A minibinder against 6-carboxy-5,6,7,8-tetrahydropterin synthase

A histidine on a target loop, able both to hydrogen-bond and to offer its ring for packing, was the most distinctive residue of this site on 6-carboxy-5,6,7,8-tetrahydropterin synthase from Bergeyella porcorum. The binder was a helical protein of 94 residues. All structures and binding effects described here were predicted by computation, and none was measured.

Target sequence: MIRITKIFTFETAHVLYNYDGKCKNMHGHSYKLFVTVKGTPINDVEHPKNGMVVDFGDIKTIVKEEIVDVWDHAVLINAGSPHKVLGEDLEQKGHKVIYCNFQPTCENMLYEIAAKIKQRLSGDVTLAYLKLHETENSYGEWFAEEN

Starting binder sequence: GLERRARRLRRTAKRLRRQLERLLEFAEETGSPELIIILIKMEIRRVDRLQDELDENEGDYSEELIDYIQEKLDKAANKIQILAGEVEEHARAQ

Backbone model:
Amino acid sequence: MIRITKIFTFETAHVLYNYDGKCKNMHGHSYKLFVTVKGTPINDVEHPKNGMVVDFGDIKTIVKEEIVDVWDHAVLINAGSPHKVLGEDLEQKGHKVIYCNFQPTCENMLYEIAAKIKQRLSGDVTLAYLKLHETENSYGEWFAEEN
Amino acid sequence: GLERRARRLRRTAKRLRRQLERLLEFAEETGSPELIIILIKMEIRRVDRLQDELDENEGDYSEELIDYIQEKLDKAANKIQILAGEVEEHARAQ
């Protein structure tokens, strides 16, 4: 089994609900996402992708369609929070808003990323690991062995 | 060709970057809402990354890359107009 990793970046703001009154729970981050899949390299001289676990271009397409192009330059809002009105105002003004059924923390974003990517992978190729940097020095991890 | 398009995109990126810097300064001076400040900073990062893409691929541009950068710069230009309107509206209410 061989692991291969492709790295992605995107800009996302999130609004987290809290109970502290004057809320400073609006943050924008330059996310860096490491997507690691695993499998056995194809060993078939007639196969156009002979020697590959999976084409990096295919991984790029999956991750861009499910995550990066969806969340890039969006404001993520928890649909179950009072911030629905803020989201509607932002959309009216022309901003990109994504309503989540979860609190958009790095941890919960990782669960969502894993779910979206797993449903697109096929054959012997499986999602092994994710790392999502919220800042250069702060990141969360998702391990297939633990999920 | 692609090199001529890339030079035009680089000039556009520099112009948008300067516009965003001035907008950020004005937004901060006039007390724009924190989310607006964050959104301006996100656009600055978008433009900076697109400039890096142009620099990293100099001499080896593809039509797909140039089309991608063009699309993203057009989005940045549109977002600057939206954000400028919001900053100006807030400043006038002060």
């Amino acid at each position: 089994m061989i692991r291969i990793t492709k790295i992605f970046t995107f800009e996302t703001a999130h609004v987290l609900y809290n109970y502290d009154g004057k809320c400073k729970n609006m943050h924008g981050h330059s996310y860096k996402l490491f997507v690691t899949v695993k499998g056995t390299p194809i060993n078939d001289v007639e196969h156009p992708k002979n020697g590959m676990v999976v084409d990096f271009g295919d991984i790029k397409t999956i991750v861009k369609e499910e995550i990066v192009d969806v969340w890039d330059h969006a404001v993520l809002i928890n649909a179950g929070s009072p911030h629905k009105v803020l989201g509607e105002d932002l959309e009216q003004k022309g901003h990109k808003v994504i309503y989540c059924n979860f609190q958009p923390t790095c941890e919960n974003m990782l669960y969502e990323i894993a779910a979206k990517i797993k449903q697109r992978l096929s054959g012997d190729v499986t999602l092994a690991y994710l790392k999502l940097h919220e800042t250069e020095n702060s990141y969360g991890e998702w391990f297939a062995e633990e999920n | 060709g692609l090199e001529r398009r890339a030079r035009r995109l680089r000039r556009t990126a520099k112009r948008l970057r300067r516009q965003l810097e001035r907008l950020l300064e004005f937004a901060e001076e006039t007390g724009s809402p924190e989310l607006i400040i964050i959104l301006i900073k996100m656009e600055i990062r978008r433009v900076d990354r697109l400039q890096d893409e142009l620099d990293e691929n100099e001499g080896d541009y593809s039509e797909e890359l140039i089309d991608y950068i063009q699309e993203k710069l057009d989005k940045a230009a549109n977002k600057i107009q939206i954000l400028a309107g919001e900053v100006e509206e807030h400043a006038r209410a002060q």

That histidine was the target's H73. In the starting model, the binder's second helix set M42 and R46 against it, while R45 and R49 formed salt bridges with target E11. The binder's L35 and I38 covered a hydrophobic patch around target M26, and its third helix lay along the target's K93, G94 and H95. Each mutant was made from the best design so far, the current lead, and compared with it. All substitutions were in the binder.

The first mutant was Y68D, in the third helix, where the tyrosine had no lasting contact with the target. The prediction was essentially unchanged, and the starting design remained the current lead. The aspartate found no partner either, which probably explains why trading an aromatic ring for a negative charge mattered so little.

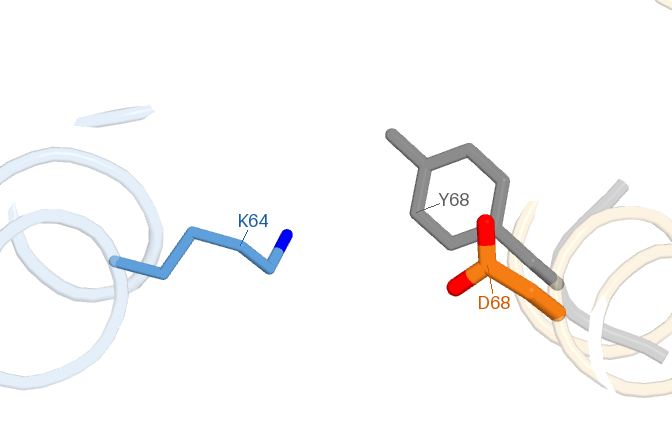
Y68D near target K64, with the old side chain in gray, the new one in orange and the target in blue. In every panel, a dashed line is a polar contact in that particular model; a bond that most other predictions lack is treated as absent in the text.

A84S added a hydroxyl to another third-helix residue that stood clear of the target. This was predicted to be neutral and was not kept. The serine also made no steady contact, so its hydroxyl apparently had nothing to offer the interface.

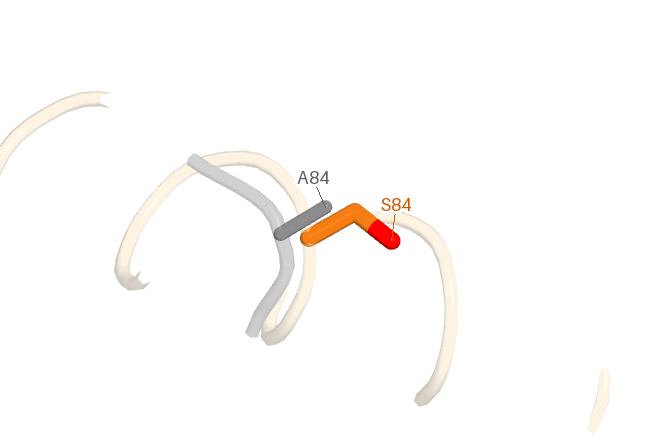
A84S, with no target residue close enough to be drawn.

L9A+E34K+L83R+E86T involved all three helices. L9, in the first, was away from the target, and E34, in the second, formed a salt bridge with target K24. In the third, L83 rested against target H95, while E86 packed against K93 and H95, forming a salt bridge with the former and a hydrogen bond with the latter. The combination gave a predicted gain and became the current lead.

A9 remained out of contact and K34 only grazed target K24 and M26, but R83 and T86 both hydrogen-bonded to H95. Elsewhere, the binder's L35 and L39 reached target V75, and E43 gained a hydrogen bond to H73. M42 lost its backbone hydrogen bond to H73, and R45 its packing against E11. The new polar contacts and packing may have outweighed the lost salt bridges, although no single substitution could be credited.

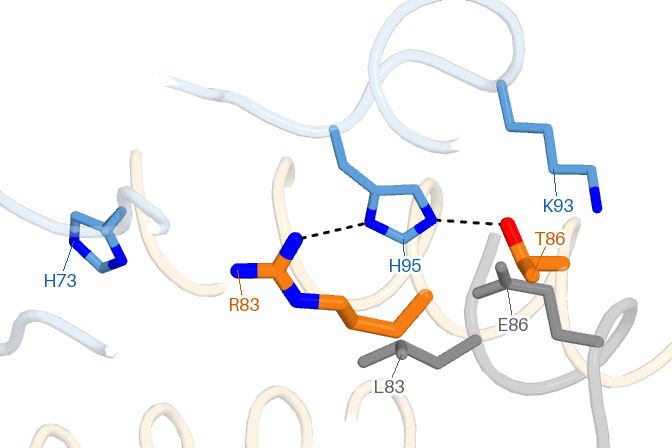
E86T and L83R beside target H73, K93 and H95.

R46K altered a second-helix arginine that, in the current lead, lay against target E11 and formed a salt bridge with target D72. The predicted loss was large, and the mutant was dropped. No reliable binding arrangement emerged, so the lysine's contacts could not be read. Since the charge was preserved, the position probably depended on arginine's reach or its flat guanidinium group, which can pack and donate several hydrogen bonds at once.

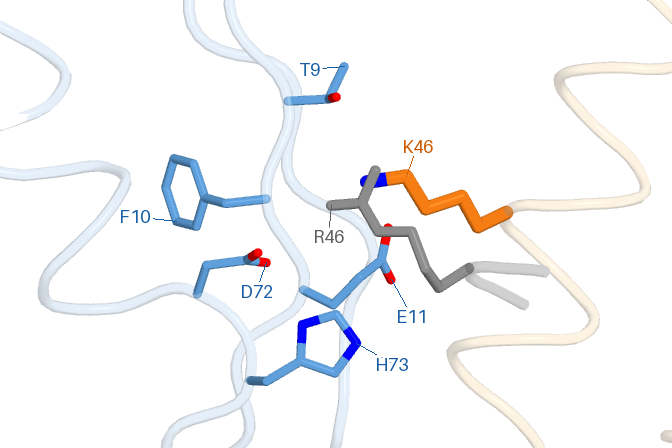
R46K among target F10, E11, D72 and H73.

E43D shortened the second-helix glutamate that hydrogen-bonded to target H73. It was expected to make little difference, and E43 stayed. The aspartate kept the hydrogen bond, although the binder's L39 lost touch with target H95. Either acid seemed able to place a carboxylate within reach of H73.

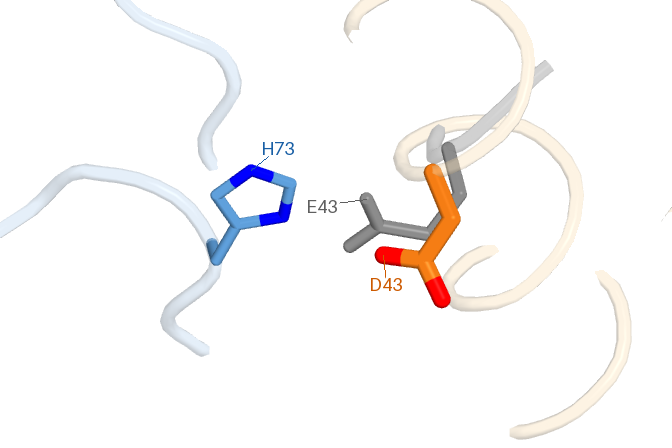
E43D next to target H73.

R49K replaced an arginine farther along the same helix, which formed a salt bridge with target E11. This was expected to hurt and was not adopted. The lysine only brushed E11 and S30, and the binder's L39 came away from target V75. A positive charge alone was apparently insufficient, perhaps because the shorter lysine could not hold the same pairing with the glutamate.

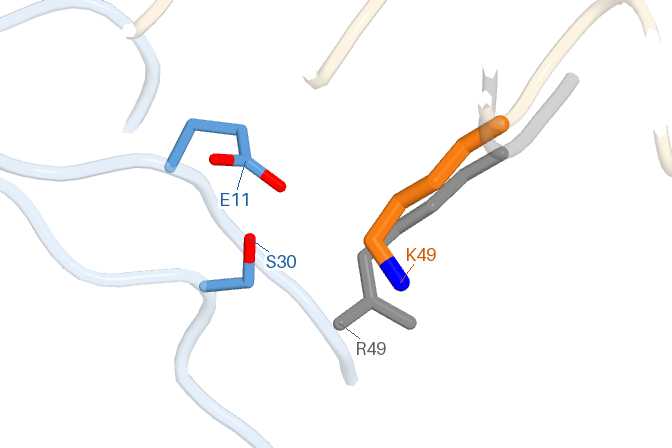
R49K facing target E11 and S30.

In K34L+E43H+I82Q+E89D, the original K34 had skimmed target K24 and M26, and E43 had hydrogen-bonded to H73. On the third helix, I82 had packed against target G94 and H95, while E89 had only fleeting contact with K93. The result was a large predicted loss, with no dependable model of the complex, and the current lead stood. Removing the carboxylate at 43 or making 82 polar were plausible causes, but the effects could not be separated.

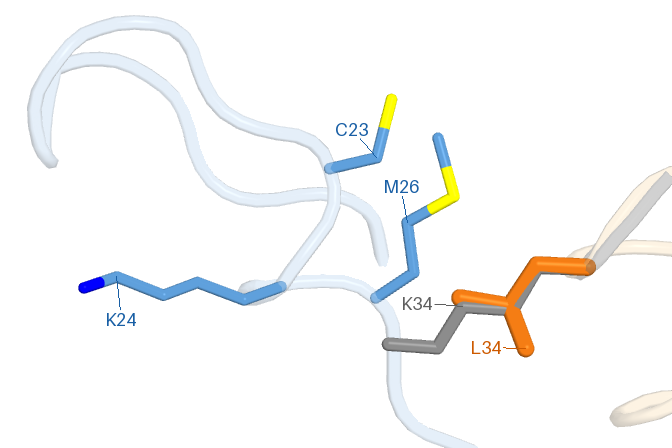
K34L overlaid on the current lead's pose, near target C23, K24 and M26.

R49S put a small, uncharged residue in place of the arginine paired with target E11. A predicted loss followed, so R49 was retained. The serine made no sustained contact, and the binder's L39 slipped off target H95. That slip had also occurred in the neutral E43D, making the missing salt bridge the likelier cause. Neither lysine nor serine had maintained it.

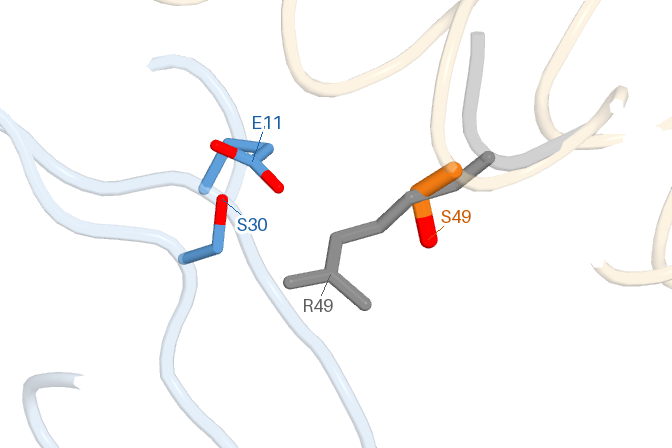
R49S opposite target E11 and S30.

E43L+E71K+K72D+R83Q changed the binder's E43 and R83, which hydrogen-bonded to target H73 and H95 respectively. It also reversed two third-helix charges: binder E71 had been at the edge of contact with target K64, and binder K72 had formed a salt bridge with target D72. The set was expected to hurt badly and was discarded. The model could not place this mutant with any certainty. Leucine could not supply the hydrogen bond to H73, and both reversals risked bringing like charges together, but the blame could not be assigned.

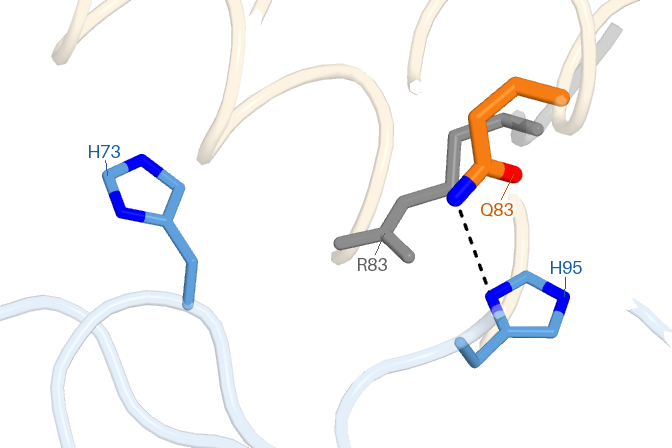
R83Q beside target H73 and H95.

M42T changed the second-helix methionine that nestled among target E11, T12, A13 and H73. It brought a severe predicted loss and was set aside. There was no trustworthy bound structure to inspect. Methionine's long, flexible, nonpolar chain probably filled the space between the target's strand and loop in a way that a short, partly polar threonine could not.

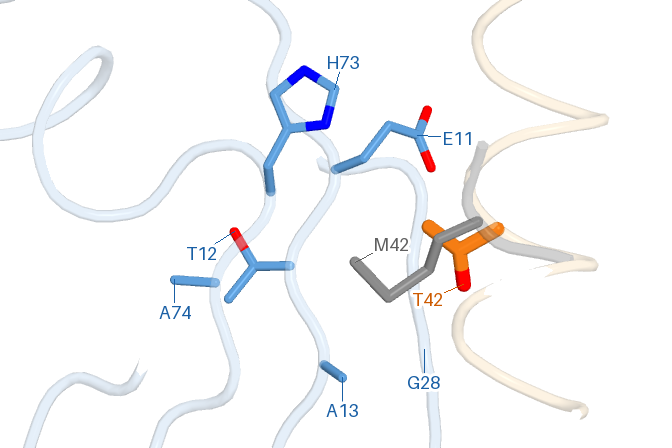
M42T overlaid on the current lead's pose, among target E11, T12, A13, G28, H73 and A74.

L35I rearranged a second-helix side chain that touched target V15, M26, V75, L86 and L90. It was expected to help, and it joined the current lead. The isoleucine kept M26, V75 and L90 but no longer reached V15 or L86. Branching closer to the backbone may have suited this hydrophobic patch, though the contacts alone did not explain the gain.

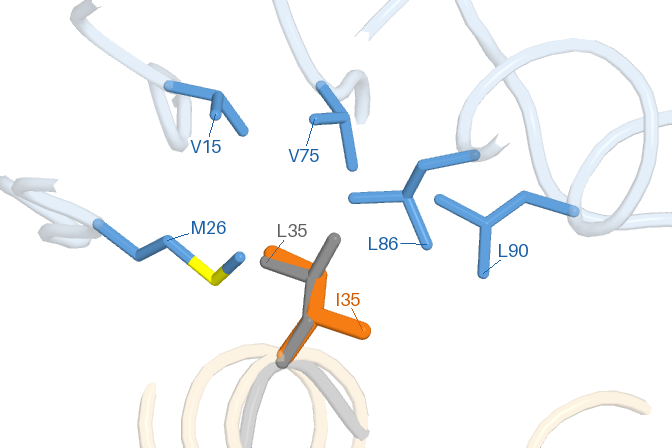
L35I against target V15, M26, V75, L86 and L90.

K79R exchanged a third-helix lysine that leaned on target H73. This produced a predicted gain and was carried forward. The arginine preserved the packing and added a hydrogen bond to H73, while the binder's I36 came into contact with target H95. Binder K72 lost its salt bridge with target D72 and moved near the like-charged target K64. The guanidinium's ability to pack and hydrogen-bond together probably helped outweigh that cost.

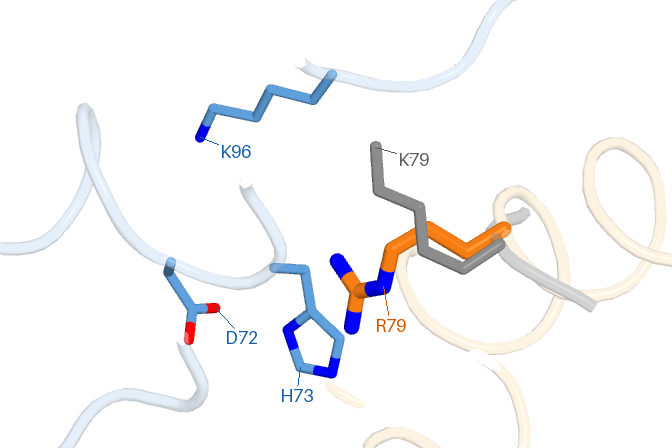
K79R near target D72, H73 and K96.

R83N changed the arginine one turn farther along, which hydrogen-bonded to target H95. The predicted loss was steep, and the current lead kept R83. Asparagine hardly reached H95, and the binder's I36 lost its contact there too. Although asparagine can hydrogen-bond, it was probably too short to do so here. Even the original leucine had managed to pack against that histidine.

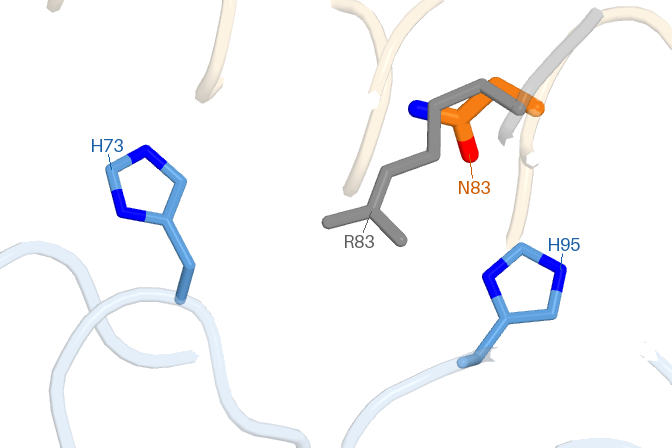
R83N alongside target H73 and H95.

I35V+R46M+R49Q+T86V touched several parts of the interface. I35 had packed against target M26, V75 and L90. R46 had lain against E11 and H73 and paired with target D72, while R49 had paired with E11 and hydrogen-bonded to S30. T86 had hydrogen-bonded to H95. Together the substitutions were expected to hurt greatly, and none was kept. No convincing complex was obtained. Losing both arginines was a likely cause, given the earlier single mutants, but the smaller residue at 35 and the missing hydroxyl at 86 may have contributed.

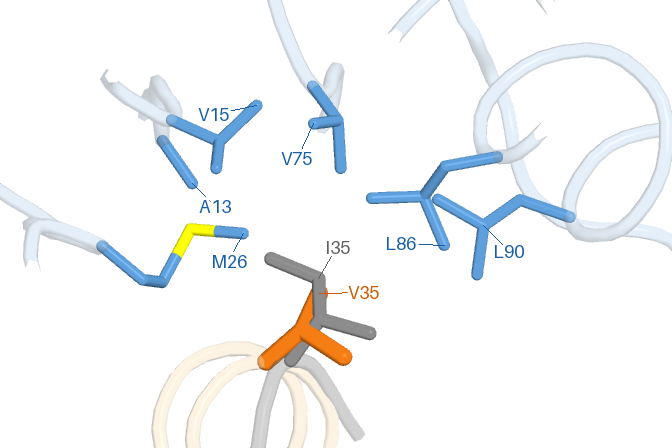
I35V amid target A13, V15, M26, V75, L86 and L90.

I82V trimmed a carbon from the third-helix isoleucine that sat against target G94 and H95. The outcome was a predicted loss, so I82 stayed. Valine touched the same residues, leaving no obvious explanation in the contacts. It may have fitted less snugly against a surface where glycine, having no side chain, allows a close approach.

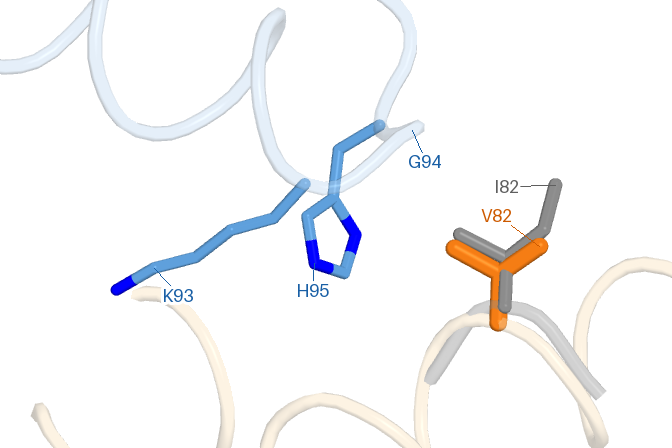
I82V next to target K93, G94 and H95.

M42N placed an amide where the methionine now contacted target E11, T12, A13, G28 and H73. This was expected to hurt substantially and was rejected. The binder's position on the target became uncertain. As with threonine, a shorter and more polar side chain probably left the space underfilled and was costly to bury.

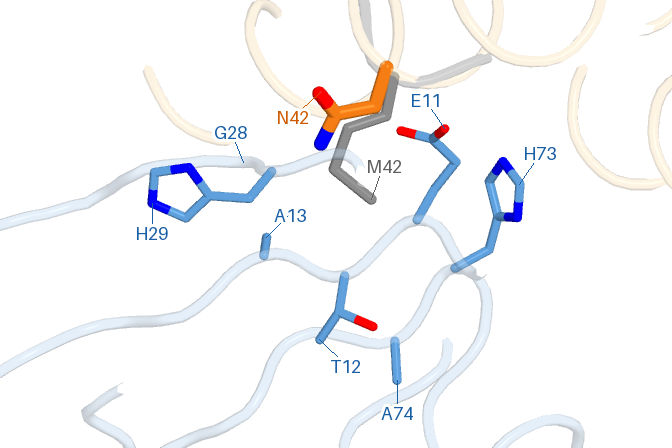
M42N overlaid on the current lead's pose, among target E11, T12, A13, G28, H29 and H73.

The best design overall was the one reached with K79R, carrying L9A+E34K+L35I+K79R+L83R+E86T. It showed a large predicted gain over the start, and its interface was modelled with confidence.

Final binder sequence: GLERRARRARRTAKRLRRQLERLLEFAEETGSPKIIIILIKMEIRRVDRLQDELDENEGDYSEELIDYIQEKLDKAANRIQIRAGTVEEHARAQ

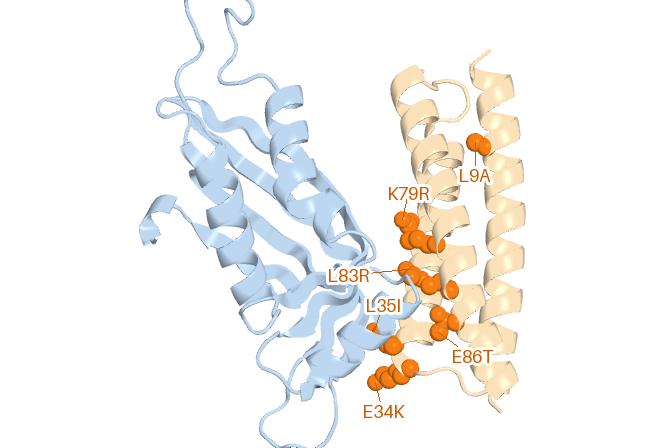
The whole final complex, with the target in pale blue, the binder in pale orange and the side chains that differ from the start as orange spheres.

For this target, the predictions favored a hydrophobic face on the binder's second helix, with M42 fitted between target residues 11 to 13 and H73, and isoleucine over leucine at 35 against target M26, V75 and L90. The binder's I36, I38 and L39 extended that face, although they were never varied. Beside it, the predictions favored arginine at 46 and 49 for the target's acidic D72 and E11, with the untested R45 also pairing with E11. Target H73 was well served by R79 and either acid at 43. Target H95 was met by packing from I82 and hydrogen bonds from R83 and T86, though the threonine was never tested alone.

The changes to avoid, according to the predictions, were short polar residues at binder position 42, lysine at 46, lysine or serine at 49, valine at 82 and asparagine at 83. Positions 68 and 84, which made no steady contact, tolerated the substitutions tried. Where the binder met the target's charged and polar groups, the models suggested that a side chain's reach and shape counted alongside its charge.